A binder at this site faces a mixed chemical problem: it must cover greasy side chains on the target's strands while accommodating the charged, mostly acidic, residues on nearby loops and helices. The target is a bacterial DUF2185 domain-containing protein, and the binder is a nanobody. All structures and outcomes here are computed, not measured.

Target: MSWKFLDPPNVAVITHRQIMKGEEWIAYVSHDDDDGCWQFLGPGDAREEDASIVGLKEIFDLDNSIGELADLPEGWHAWREAPSAPWRRGKTDWR

Starting nanobody: DVQLVESGGGLVQAGGSLRLSCAASGFTFSKYVMYWGRQAPGKGREWVSGIDSDPDIKAYASSVKGRFTISRDNAKNTLYLQMNNLKPEDTALYYCAKLGPGPRPPGGSVFISYWGQGTQVTVSS

Here is the predicted structure of the unmutated complex.
Amino acid sequence: MSWKFLDPPNVAVITHRQIMKGEEWIAYVSHDDDDGCWQFLGPGDAREEDASIVGLKEIFDLDNSIGELADLPEGWHAWREAPSAPWRRGKTDWR
Amino acid sequence: DVQLVESGGGLVQAGGSLRLSCAASGFTFSKYVMYWGRQAPGKGREWVSGIDSDPDIKAYASSVKGRFTISRDNAKNTLYLQMNNLKPEDTALYYCAKLGPGPRPPGGSVFISYWGQGTQVTVSS
Repeated sequence: MSWKFLDPPNVAVITHRQIMKGEEWIAYVSHDDDDGCWQFLGPGDAREEDASIVGLKEIFDLDNSIGELADLPEGWHAWREAPSAPWRRGKTDWR
Repeated sequence: DVQLVESGGGLVQAGGSLRLSCAASGFTFSKYVMYWGRQAPGKGREWVSGIDSDPDIKAYASSVKGRFTISRDNAKNTLYLQMNNLKPEDTALYYCAKLGPGPRPPGGSVFISYWGQGTQVTVSS
């Protein structure tokens, strides 16, 4: 399996416990422009006490579809409506 | 109010060591992921290291792995970064940060980072 990200597989990324436990699917991905970090979040509201740091490969092993986002620039985010739906992407303008 | 105050920066020769501290207040420190970022002259801000609320879970940017060690002391509400074998490319303003809730974007929520004012590290050759 070839690694598609420019980031190394052990780079730290942000997620939450429900995703790591398989209780939620990855609905939202952010490649943050303030620190270059990736976030992988579920369809519901994320609570800060549920936040977790894992390696990027741990997320990829849960859901290989995030490999489609390997070229997502810093300051961009991606979302989808369902686990099998295509990723949509755009420039983050919330900040 | 969340406050994060970094200290311990300075001028150091290449190969040297520094220990950064971040004093935290205004939140329950032990519950939050904490991390260090840095901004070098002429570059964007980069993530350096993070530590989970389970403090055995730590991670590092590839450029610092093996040289930097993140730690936390929950009794003192303090985050640390031990920097060894420093190189000129480590020269940067170093910030500590915590995650907090962000606005709800299309498709989900995002965390945002709360940053301190930073402490300058300058590594000369």

Numbering is sequential along each chain, not by an antibody scheme. Every replacement is in the nanobody, and each step starts from, and is compared with, the best design so far.

F111, in CDR3, rests against the target's I14, L41, A46, R47, E48 and A51. Does F111→S bring about stronger binding than that of the starting design? No, predicted binding weakens. No reliable bound structure emerges, perhaps because small, polar serine cannot cover this largely greasy patch.

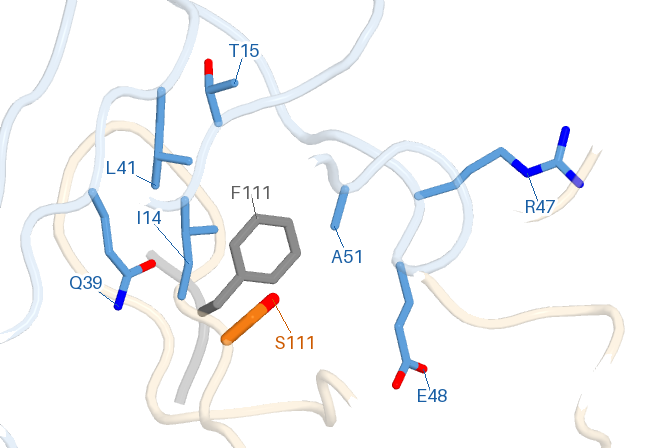
F111→S is shown with the old side chain gray, the new one orange, and target residues, including I14, L41 and A51, blue. The close-ups each come from a single predicted structure, whose polar contacts are dashed; the text follows the consensus of the predictions, so the two can differ.

Does P103→V, replacing a CDR3 proline that lies against the target's W94, make this a better binder? Yes, by prediction it does, and the replacement is kept. Valine only grazes W94, but the neighboring R104 gains contact with the target's Y28 and W94 and a hydrogen bond to its G42 backbone. Removing proline's constraint may let the loop settle differently.

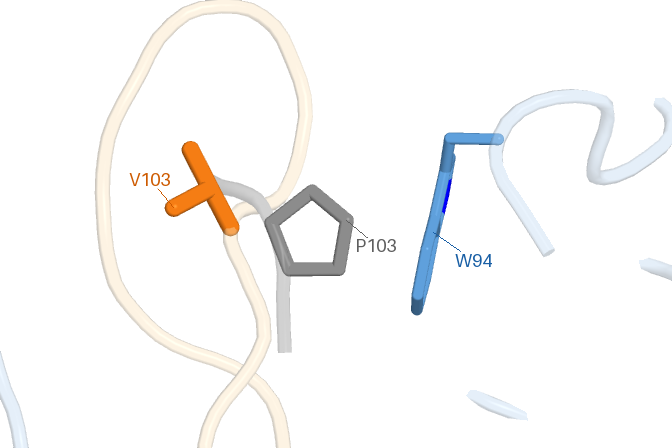
P103→V is shown beside the target's W94.

In CDR3, G100 has no steady partner, while R104 holds the target's Y28, W94 and G42. True or false: G100→R/R104→Y strengthens binding? False; predicted binding gets weaker. The nanobody can no longer be placed with confidence, and either replacement could be responsible.

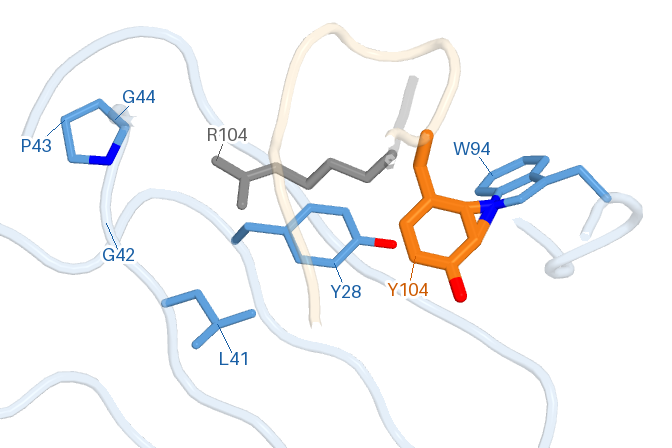
R104→Y is shown near the target's Y28, G42 and W94.

The CDR3 prolines P101 and P105 touch the target's E48 and W94, respectively. Does P101→V/P105→T bring about stronger binding than that of the best design so far? Yes, stronger binding is predicted, and both are carried forward. V101 meets the target's R47 and E48 and hydrogen-bonds to E48 through its backbone, while T105 makes only glancing contacts. Valine's backbone NH, which proline lacks, may help, but this step cannot separate the two replacements.

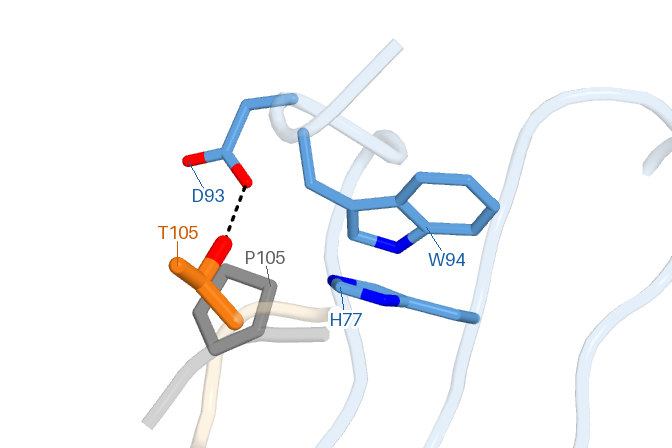
P105→T is shown with the target's H77, D93 and W94.

F111 now covers the target's I14, H16, L41 and A51. Does F111→L make this a better binder? No, a worse one is predicted. Leucine keeps a backbone hydrogen bond to the target's Q39 and touches L41, A46 and E48, but misses I14, H16 and A51. Greasiness alone seems insufficient without the ring's reach.

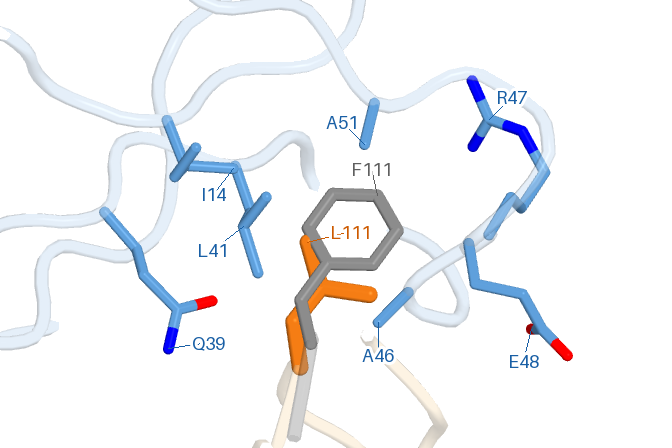
F111→L is shown among the target's I14, Q39, L41 and A51.

G107, in CDR3, just brushes the target's P43. True or false: G107→W strengthens binding? False; modelled binding gets weaker. Tryptophan lies against the target's Y28, H77 and W79, but R104 loses its hold on Y28, G42 and W94. The new ring may displace contacts worth more than its own.

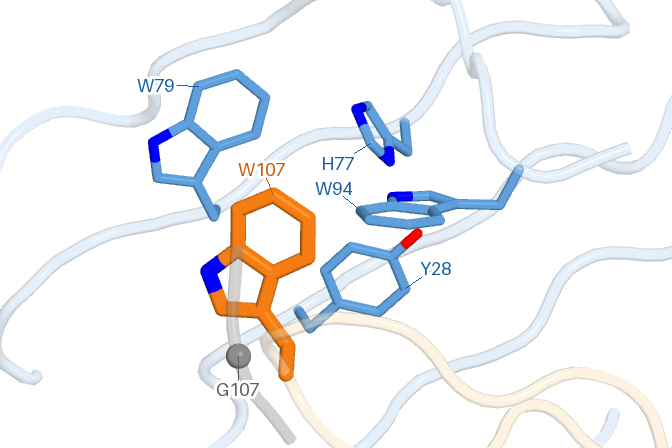
G107→W is shown with the target's Y28, H77, W79 and W94.

V33, in CDR1, sits against the target's A51 and I53. Does V33→Y bring about stronger binding? No, predicted binding weakens greatly. Tyrosine retains I53 but loses A51, suggesting that this stretch of strand suits a compact side chain.

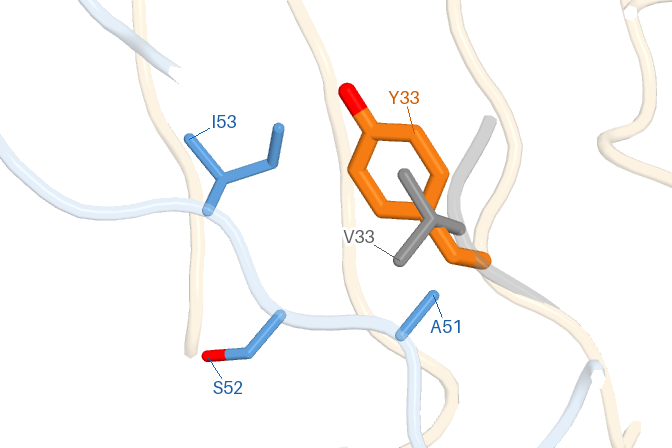
V33→Y is shown beside the target's A51, S52 and I53.

In CDR2, D52 forms a salt bridge with the target's R17, which S53 scarcely reaches. Does D52→Y/S53→E make this a better binder? No, it is computed to be worse. Y52 leans on R17 and E53 takes over the salt bridge, so simply having an acid nearby appears not to be enough.

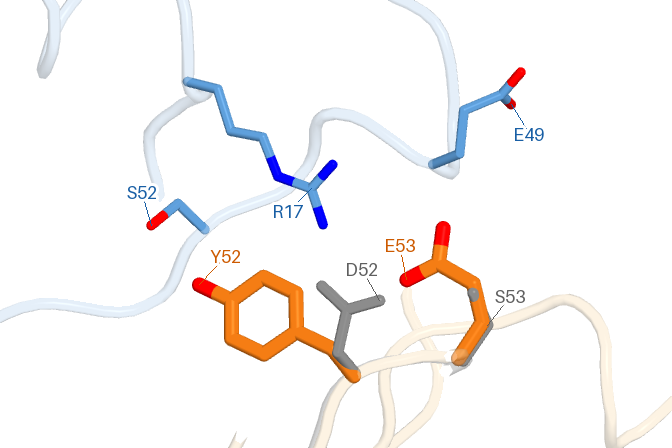
D52→Y/S53→E is shown near the target's R17, E49 and S52, with the old binder laid onto the new pose.

F29, in CDR1, has no lasting contact with the target. True or false: F29→I strengthens binding? True, predicted binding improves, and the replacement stays. Isoleucine has no steady partner either. Elsewhere, D52 gains a hydrogen bond to the target's I53 backbone, and Y32 trades a hydrogen bond to E48 for contact with E49. The effect is presumably indirect, and the contacts do not clearly explain it.

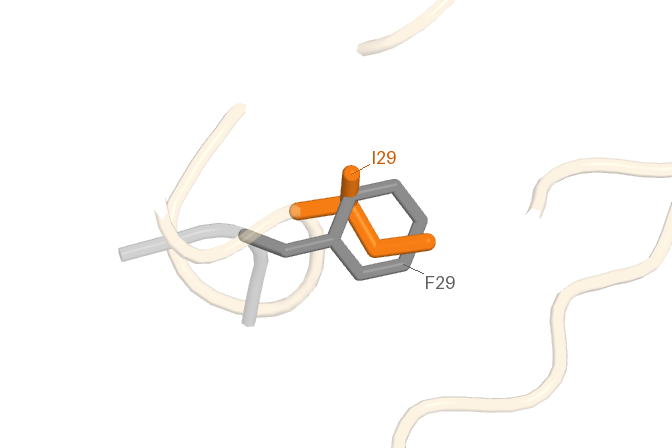
F29→I is shown with no target residue close enough to draw.

R104 still engages the target's Y28, W94 and G42, and F111 covers the patch around I14 and L41. Does R104→L/F111→I bring about stronger binding than that of the best design so far? No, far weaker binding is predicted. L104 keeps only Y28, and I111 contacts only Q39 and A46. Both smaller side chains cover less of the target, though their shares of the loss are unknown.

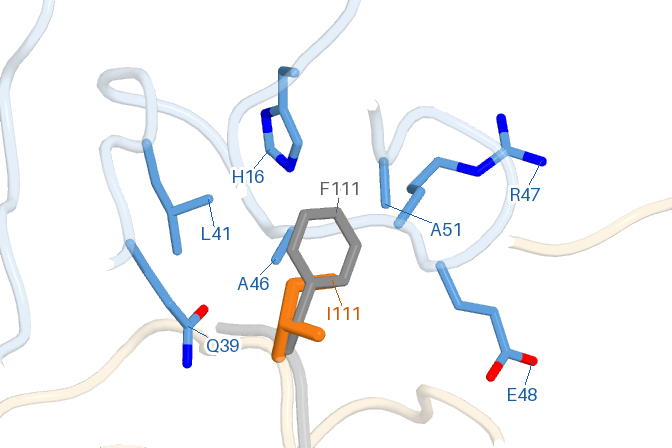
F111→I is shown among the target's H16, Q39, L41 and A46.

D52 pairs with the target's R17 and hydrogen-bonds to its I53 backbone. Does D52→R make this a better binder? No, the prediction is for a worse one. Arginine exchanges both interactions for a hydrogen bond to the target's A51 backbone, and S53 loses its bond to R17. A positive charge probably sits poorly beside another arginine.

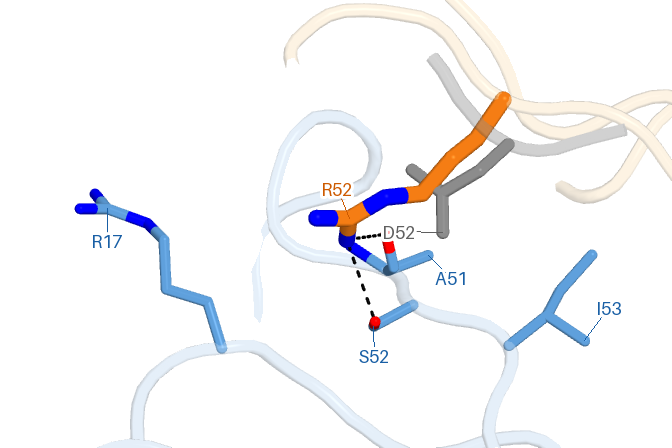
D52→R is shown with the target's R17, A51 and I53.

Alongside D52, with its bonds to the target's R17 and I53, the CDR2 residue I57 lightly touches I53. True or false: D52→V/I57→W strengthens binding? False; computed binding gets weaker. Valine rests on I53 but cannot form a salt bridge, and tryptophan still only skims I53. Losing the acid is a plausible cause, consistent with the other replacements at 52.

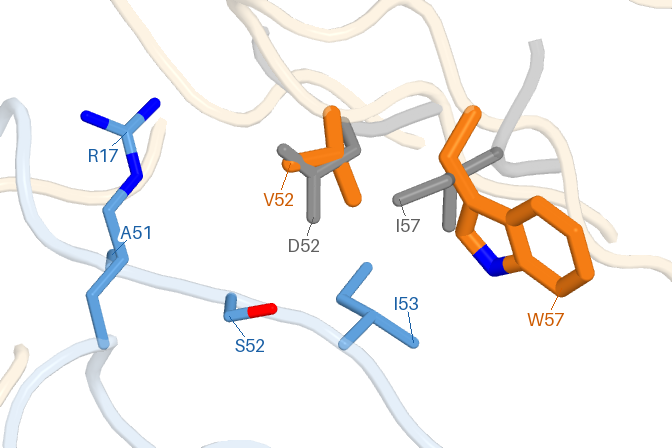
D52→V/I57→W is shown near the target's R17, S52 and I53.

With I29 in place, F111 contacts the target's I14, H16, L41, A46 and A51. Does F111→L bring about stronger binding in this setting? No, predicted binding weakens. Leucine again misses I14, H16 and A51, and R104, T105 and S109 each lose a hydrogen bond. The ring may help position the rest of CDR3.

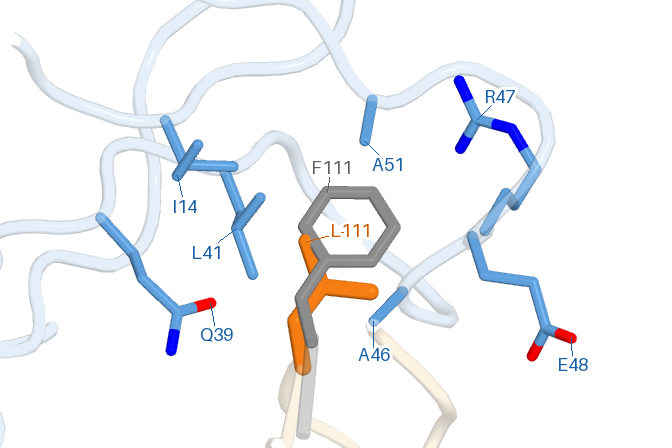
F111→L is shown with the target's I14, L41, A46 and A51.

Does V110→T, replacing a CDR3 valine that nestles against the target's L41 and W94, make this a better binder? No, a far worse one is predicted. Threonine keeps W94 and hydrogen-bonds to the target's Q39, but loses L41. The two side chains are similar in shape, so the likely cost is a hydroxyl in greasy surroundings.

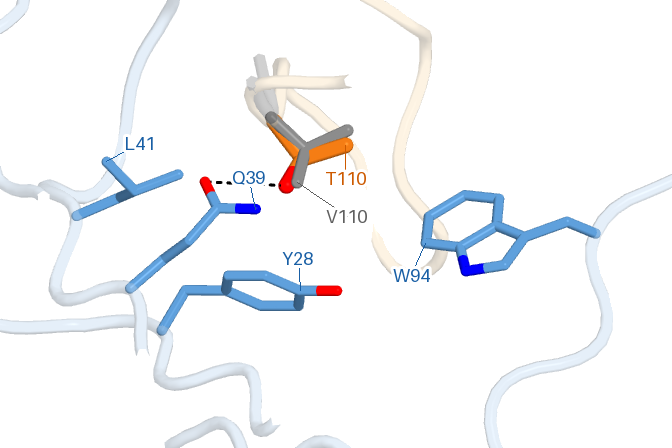
V110→T is shown among the target's Y28, Q39, L41 and W94.

T105 now hydrogen-bonds to the target's D93, while F111 spans the patch around I14 and L41. True or false: T105→P/F111→L strengthens binding? False; binding is expected to get weaker. Proline touches W94 instead of D93, and leucine keeps only L41 and the backbone bond to Q39. F111→L is unfavorable alone, so proline's contribution remains unclear.

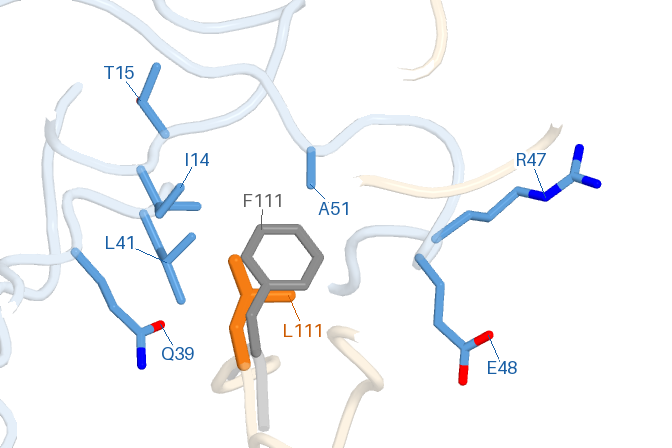
F111→L is shown near the target's I14, Q39 and L41.

Does T105→S, replacing the threonine bonded to the target's D93, bring about stronger binding than that of the best design so far? No; predicted binding roughly matches it, and threonine stays. Serine rests against the target's W94 instead, which suggests that the D93 bond is dispensable.

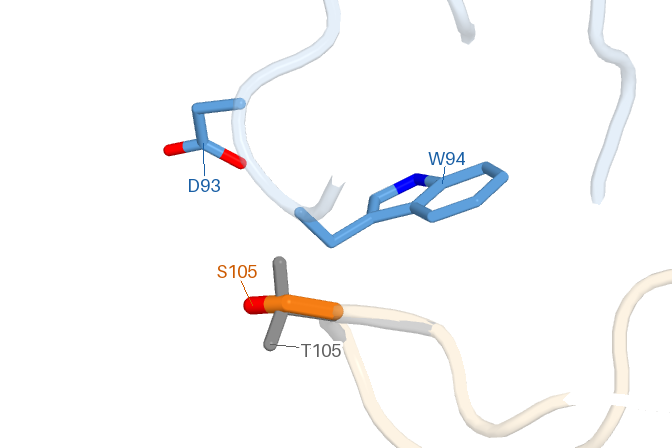
T105→S is shown beside the target's D93 and W94.

The best design overall carries F29→I/P101→V/P103→V/P105→T. It is predicted to bind far better than the starting nanobody, with a confidently modelled interface.

Its sequence: DVQLVESGGGLVQAGGSLRLSCAASGFTISKYVMYWGRQAPGKGREWVSGIDSDPDIKAYASSVKGRFTISRDNAKNTLYLQMNNLKPEDTALYYCAKLGVGVRTPGGSVFISYWGQGTQVTVSS

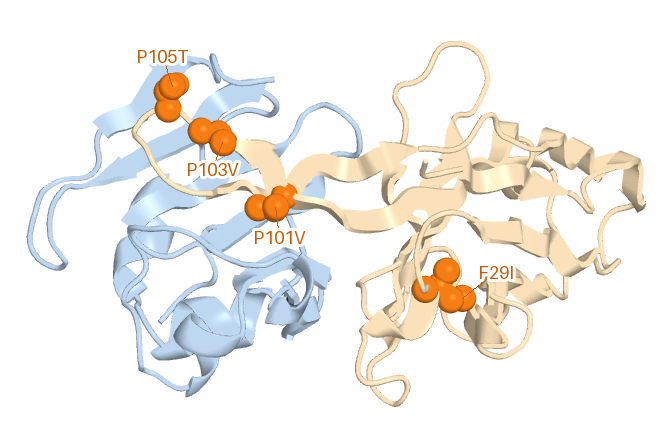
The whole complex is shown with the target pale blue, the binder pale orange, and side chains that differ from the start as orange spheres.

What, then, does this target want from a binder? The predictions favor a CDR3 with phenylalanine at 111 over the target's I14, H16, L41, A46 and A51, and nonpolar valine at 110 against L41 and W94. Arginine at 104 appears well suited to Y28, W94 and the G42 backbone, though it is never replaced alone. Valine is preferred to proline at 103, as is the V101 and T105 pair to two prolines, with serine about as good at 105. Outside CDR3, the predictions favor compact valine at 33 against the target's A51 and I53, aspartate at 52 facing R17, and isoleucine at 29, which has no steady contact. They disfavor smaller side chains at 111, a hydroxyl at 110, bulky rings at 33 or 107, and removing or reversing the charge at 52.